A tryptophan, the only one in its chain, lay beside a proline and a phenylalanine at the amino-terminal edge of the site examined here. The target was a TnsA endonuclease N-terminal domain-containing protein from Rhizobium, and the binder was a helical minibinder of 89 residues. Every structure and every judgement of binding came from computation, and none was measured.

The target had the sequence MPWDSFQGELPVLFCAEVSSGVATLLAQPHRLEMRIIEQKRPLIYFPDLELGVDDQFLDELRAGQPFASVAASPRFRTQSAKTCRKIIVEVKRDNDPRRNDPMYIRKLELANEIYRRLNVPFFIVDSDRITAEEIRRFQSLTIDRHARLELLDYDALRGILSVGGEKQPYSRVVAALGGGPVGQAKAAALQVKRVISMDLRSNLIDDTDVNIIVLH

The starting design had the sequence MKSLREIIKEKFYEAMEGMADELKNPKAKEEFEKSMEEMEEMLKEVEKEYEEKGGSDREYLALYSSALLVMRYEFQKLENRMKWEEEER

Modelled complex:
Amino acid sequence: MPWDSFQGELPVLFCAEVSSGVATLLAQPHRLEMRIIEQKRPLIYFPDLELGVDDQFLDELRAGQPFASVAASPRFRTQSAKTCRKIIVEVKRDNDPRRNDPMYIRKLELANEIYRRLNVPFFIVDSDRITAEEIRRFQSLTIDRHARLELLDYDALRGILSVGGEKQPYSRVVAALGGGPVGQAKAAALQVKRVISMDLRSNLIDDTDVNIIVLH
Amino acid sequence: MKSLREIIKEKFYEAMEGMADELKNPKAKEEFEKSMEEMEEMLKEVEKEYEEKGGSDREYLALYSSALLVMRYEFQKLENRMKWEEEER
């Protein structure tokens, strides 16, 4: 049902959409058929997501950092879809009626063991741990992803890059893109396109760090 | 002249119709269209709340942009599941 995804998976989808550390996203990438000695029917598992992530993303998740914080961290470069690390993500939330179902828990435990044996990183992400502030921030960027970007916008970025280097304050990037809400919308679109990488770990303010990645 | 909210809704439904048309498998198309109906019902309920609170045009844009992202995820799930079932043949 789409409204289940609206409440459960959507915060994770926002993170993947805006994160400089995510190169690819694939919904329900495969089907696992798992056989248990004491059951005559196999358990069938469809993981929610496969993400193609850079090495930093994977390392931070393995270190136990919150998913949204990992997604929000800026990059100086992006890692291509061909070289990224594939991770499997199951999304859960507190209101999931299966949360305390022993068979669901066993299914996830078996899936985790299979992924471990296959050397496939597997993470259960609690979407309720993604804060409302983080959701609003990422959503705002995804709203503006379709802002029209023109050759003049890329030329403006080249201009500030040539004078001030790769790391720029947000206010300067926005000003170069026309300033105000228009400049902000274009910056959001450039973030989603992985042309720039903003520090999204807190609200965007004038001196938020922005890395210009692709214009070299 | 169409309002911003009317334009947003039109673009959303155009995108959803486009996704439904891309699904070649009749079962997948039927399931996607059912999901479209469920999303429409949810959107009507949330829009009613926004109208009662005096919601802004940006709030409406956020609602429909989020709905579109969810429906693209549902589309991709159906597309992959049908591909899997065909490959088992």

In the starting model, helix 3 of the binder supplied most of the interface. It ran from the target's Gln139 to Asp144 segment, across a nonpolar patch formed by Phe6, Leu10, Leu13 and Phe14, to the target strand and loop spanning Ala27 to Arg31. Binder helix 2 rested against the target's amino terminus. Each mutant was made from, and compared with, the running best, which at first was the starting design.

R72I+E74A was flagged for a possible large loss of affinity. In helix 3, the binder's Arg72 had stood near the like charge of target Arg145, while its Glu74 had lain against target Pro2 and hydrogen-bonded to Ser5. The mutant could not be placed reliably on the target, so its contacts were unknown. Any relief of charge repulsion was apparently outweighed, although the cost could not be assigned to either substitution.

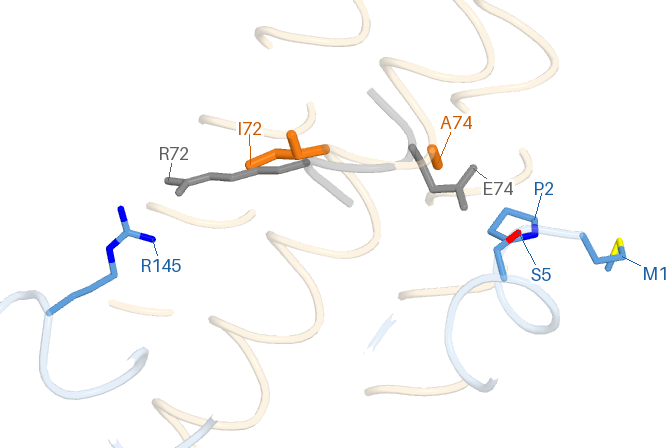
Substitutions E74A and R72I beside target Met1, Pro2, Ser5 and Arg145, with old side chains in gray, new ones in orange and target residues in blue. Only one of the repeated predictions is pictured each time, with dashes for its possible hydrogen bonds; only those that persist from model to model count as bonds in the text.

S35Y+K77H rendered the binder about equally potent in predicted binding, and was not kept. Binder Ser35, in helix 2, had touched target Pro2, whereas the tyrosine hydrogen-bonded to the backbone of Met1. In helix 3, His77 gave up the lysine's contacts with target Ala27 and Gln28. The pose shifted, and target Asp144 exchanged its salt bridge with binder Arg58 for one with binder Lys11. These gains and losses may have cancelled.

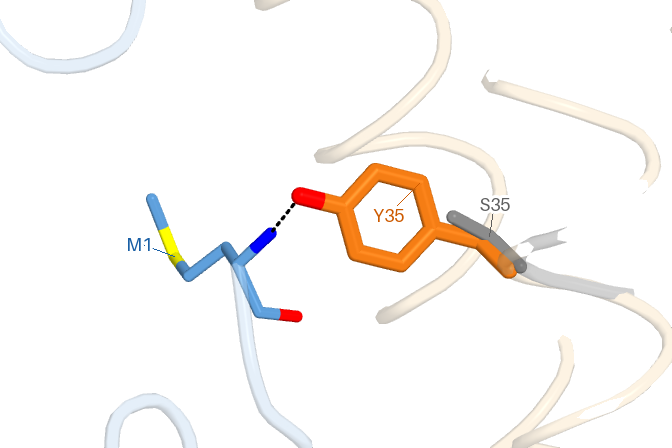
S35Y beside target Met1, with the old binder laid onto the new pose.

Q76R+E88R was logged as likely to bind far more loosely than the running best. Binder Gln76 had hydrogen-bonded to the backbone of target Ala27, and binder Glu88, at the end of helix 3, had formed a salt bridge with target Arg31. No trustworthy model of the mutant complex emerged. Arg88 would replace an attraction with a repulsion, and Arg76 might crowd the target strand, but the two effects were not separated.

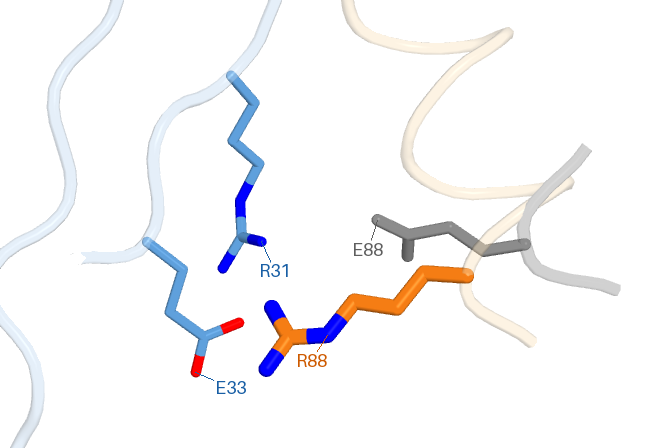
E88R with target Arg31 and Glu33.

E38K+W84R likely disfavored complex formation, by the prediction. Binder Glu38, in helix 2, had rested on target Met1 and Pro2, and the lysine found no lasting partner. Late in helix 3, Trp84 had lain against target His30 and Arg31; the arginine met Arg31 and Phe46 and hydrogen-bonded to the backbone of Gln28. Binder Val46 and Leu63 also reached target Pro2 and Trp3, respectively. Since position 84 stayed engaged, the lysine was a plausible but unproven source of the decline.

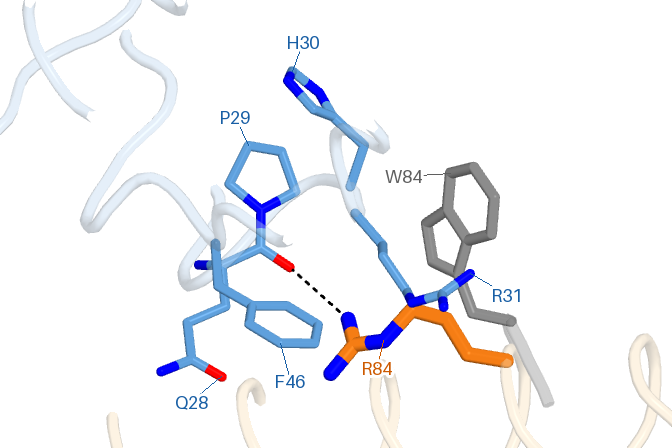
W84R with target Gln28, Pro29, His30, Arg31 and Phe46.

The model indicated that S65Q+K77R left the strength of the interface essentially intact. Both positions lay in helix 3. Binder Ser65 had sat against target Ile143, while the longer glutamine only grazed Thr142, Arg145 and His146. Binder Arg77 preserved the lysine's charge and its contact with target Gln28, though not with Ala27. Neither seemed to add anything substantial, and the starting design remained the running best.

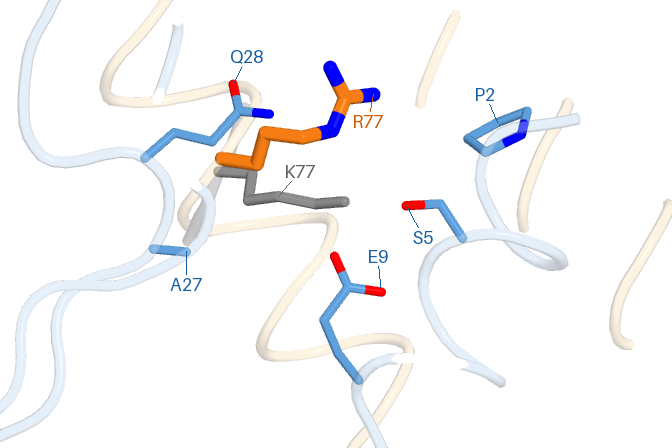
K77R with target Pro2, Ser5, Glu9, Ala27 and Gln28.

According to the prediction, L63I+Y73H bound the target worse than the running best. Binder Leu63 had scarcely reached target Phe6, but Tyr73, in the middle of helix 3, had been surrounded by target Ser5, Glu9, Leu13, Ala27 and Leu49, with hydrogen bonds to Glu9 and the backbone of Asp48. The mutant's placement was uncertain. Histidine is shorter and more polar than tyrosine and may have filled this pocket poorly, though a contribution from Ile63 could not be excluded.

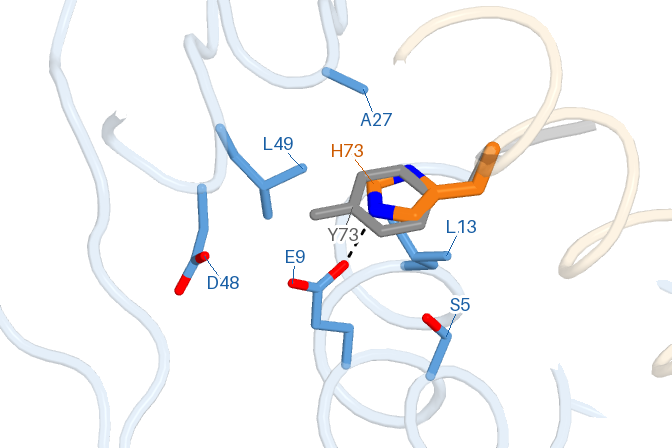
Y73H among target Ser5, Glu9, Leu13, Ala27, Asp48 and Leu49.

I7N+W84R was flagged for a possible gain in affinity, and became the running best. Position 7, in binder helix 1, made no persistent target contact as either isoleucine or asparagine. Binder Arg84 retained the tryptophan's contact with target His30, exchanged Arg31 for Phe46, and hydrogen-bonded to the backbone of Gln28. Arginine can lie along aromatic rings while donating hydrogen bonds, which may suit this loop. W84R had also appeared in an unfavorable pair, however, so the accompanying substitution mattered, and the contacts did not explain the part played by Asn7.

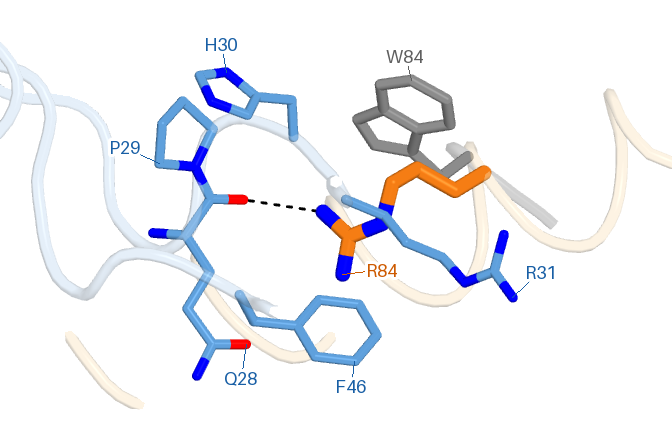
W84R beside target Gln28, Pro29, His30, Arg31 and Phe46.

L69A+R84A was predicted to render the binder far less potent at binding the target. In helix 3, Leu69 had covered target Leu10 and Phe14, whereas alanine only brushed Leu10 and Leu13. Binder Ala84 lost the arginine's hold on target Gln28, His30 and Phe46, and hardly reached Arg31. Binder Arg81 took over Gln28 and Phe46, but a salt bridge between binder Arg72 and target Glu17 disappeared. Shortening both side chains probably removed too much buried surface.

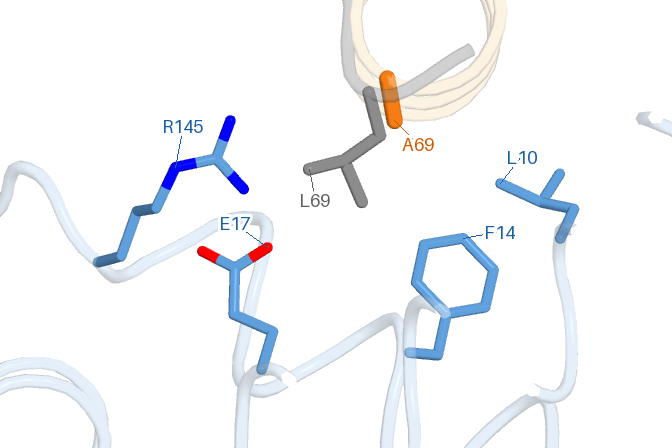
L69A with target Leu10, Phe14, Glu17 and Arg145.

A67R+Y73K registered as a binder expected to be far looser than the running best. Binder Ala67 had made only glancing contact with target Phe6, while Tyr73 had occupied the pocket lined by target Leu13, Ala27 and Leu49. No dependable pose was obtained. As with histidine, the result suggested that this pocket preferred a large, uncharged ring, although the bulky Arg67 could also have interfered.

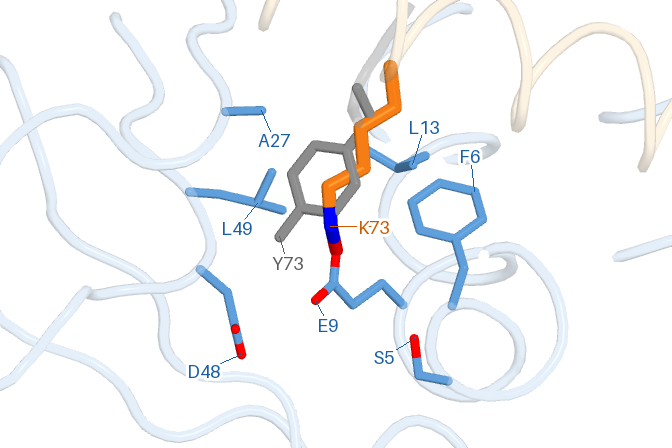
Y73K among target Ser5, Phe6, Glu9, Leu13, Ala27, Asp48 and Leu49.

K11D+Q76S was computed to favor complex formation by a large margin, and both substitutions were carried forward. In helix 1, Lys11 had lacked a steady target partner; aspartate hydrogen-bonded to target His146 and formed a salt bridge with Arg148. Binder Leu4 and Asn7 also engaged His146, while binder Ser35, Met42 and Ala62 lost contacts with target Pro2, Phe6 and Gln139, respectively. Binder Ser76 kept the glutamine's hydrogen bond to the backbone of target Ala27 but no longer touched Leu26. An acid facing the basic target segment plausibly drew helix 1 into the interface, though the smaller residue at 76 may have shared in the gain.

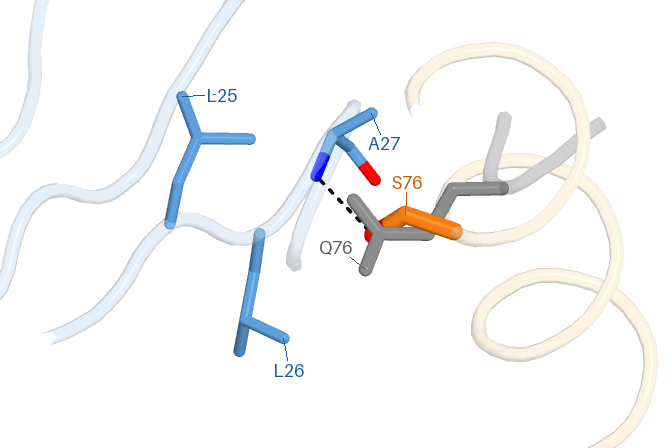
Q76S with target Leu25, Leu26 and Ala27.

The model indicated that L69I+E85L greatly weakened the interface. Binder Leu69 had contacted target Leu13, Phe14 and Glu17; isoleucine met Leu10, Leu13, Phe14 and Thr142. Position 85, late in helix 3, had no stable target contact before or after. Helix 2 regained contacts near the target's amino terminus, while binder Leu4 and Asn7 released target His146. That loosening of helix 1 may have caused the decline, but the local contacts did not reveal which substitution produced it.

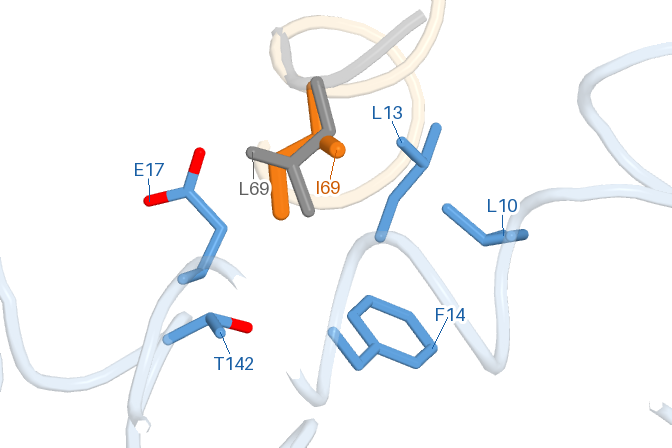
L69I with target Leu10, Leu13, Phe14, Glu17 and Thr142.

According to the prediction, L61E+L63K bound the target better than the running best, which it replaced. Early in helix 3, Leu61 had leaned on target Ile143, which the glutamate merely skimmed. Binder Lys63 lay against target Trp3, as the leucine had, and binder Leu69 exchanged target Leu13 for Thr142. Lysine can offer an indole ring both an aliphatic stem and a positive charge, but these modest changes in contact did not clearly explain the improvement.

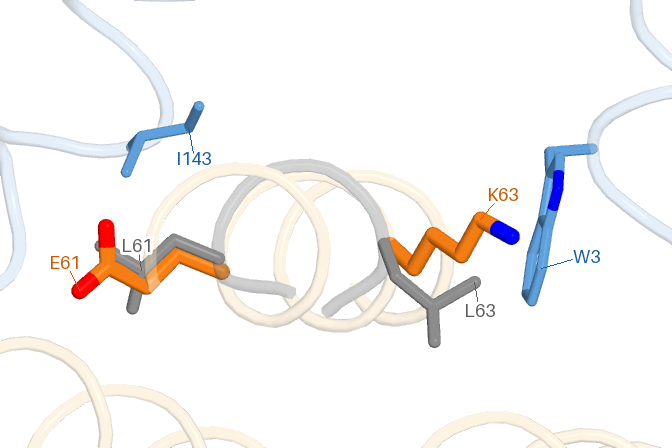
L63K and L61E with target Trp3 and Ile143.

A67E+S76T was flagged for a possible loss of affinity. Binder position 67 remained at the fringe of target Trp3. Binder Thr76 preserved the hydrogen bond to the backbone of target Ala27 but packed against Leu26 instead. Elsewhere, despite some new packing, binder Met42 and Lys63 left target Pro2 and Trp3, and binder Ser66 lost its hydrogen bond to target Gln139. Either the added charge or the branched threonine may have disturbed the seating of helix 3.

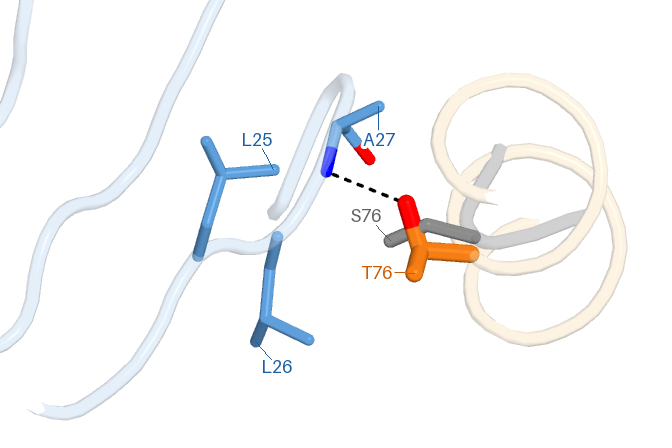
S76T beside target Leu25, Leu26 and Ala27.

L69I+V70L rendered the modelled binder neither appreciably more nor less potent, and was not retained. Binder Ile69 kept target Phe14 and Thr142 and exchanged Glu17 for Leu13. Binder Leu70 extended the valine's contact with target Phe6 to Trp3 and Leu10, while binder Met42 lost target Pro2. Isoleucine at 69 was thus tolerated in this setting, so the earlier loss could not simply be blamed on it.

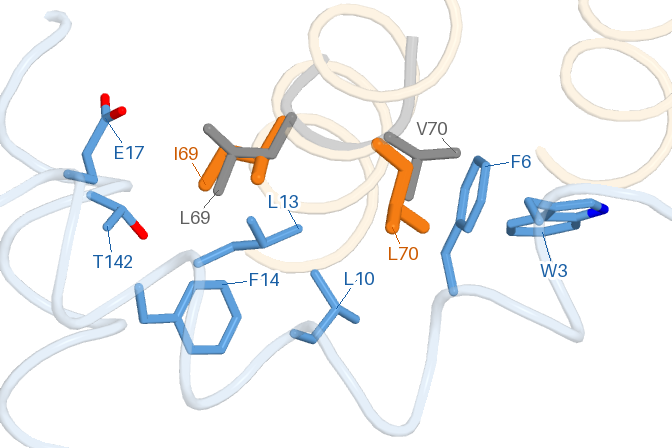
L69I and V70L with target Trp3, Phe6, Leu10, Leu13, Phe14, Glu17 and Thr142.

D11K+Y73F was logged with a prediction of far looser binding than the running best. Binder Lys11 still touched target His146 but lacked the aspartate's hydrogen bond and its salt bridge to Arg148. Binder Glu10 lost its own bridge to that arginine, and binder Asn7 stopped packing against both target residues. Binder Phe73 retained the ring's contacts with target Phe6, Leu13, Ala27 and Leu49 but, lacking a hydroxyl, lost the bond to the backbone of Asp48. Charge reversal and the missing hydroxyl could each have contributed.

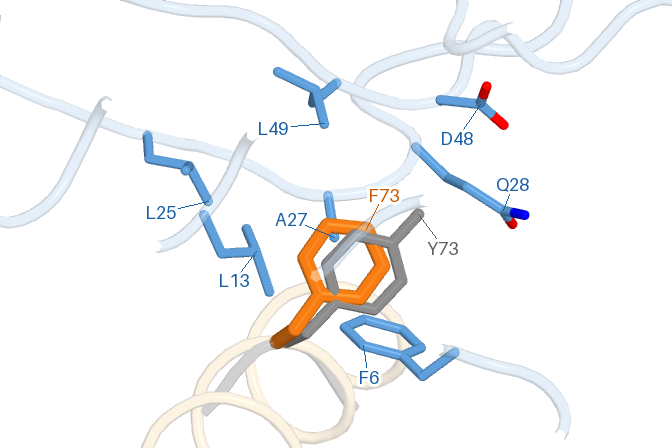
Y73F among target Phe6, Leu13, Ala27, Asp48 and Leu49.

The best design overall carried I7N+K11D+L61E+L63K+Q76S+W84R. It was predicted to bind far better than the starting design, and its interface was modelled with confidence.

Its sequence was MKSLRENIKEDFYEAMEGMADELKNPKAKEEFEKSMEEMEEMLKEVEKEYEEKGGSDREYEAKYSSALLVMRYEFSKLENRMKREEEER

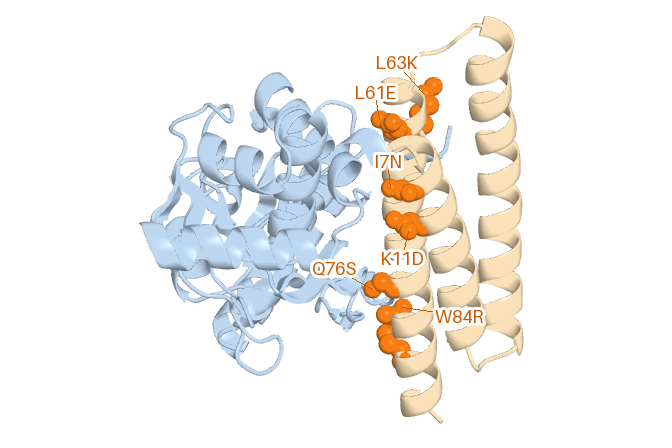
The whole final complex, with the target in pale blue, the binder in pale orange and the side chains that differ from the start as orange spheres.

Taken together, the predictions favored a binder that laid helix 3 across the target's nonpolar patch, with aliphatic side chains at 69 and 70 and a tyrosine at 73 whose hydroxyl reached the backbone of target Asp48. Polar contacts flanked this core. On one side, binder Ser76, Asn80 and Arg84 bonded to the backbone of target Ala27 and Gln28. On the other, binder Arg58, Ser65 and Ser66 held the target's Gln139 to Asp144 segment, and binder Arg72 paired with target Glu17. The favored design also brought helix 1 against target His146 and Arg148 through Asn7 and acids at 10 and 11, and covered target Trp3 with binder Leu43, Val46 and Lys63.

Because all substitutions came in pairs, the individual preferences remained inferences. With that reservation, the predictions argued against positive charge at binder positions 11 and 88, which faced target arginines, against alanine at 69 and 84, against arginine or threonine at 76, against removing the charges at 72 and 74 together, and against replacing Tyr73 with histidine, lysine or even phenylalanine.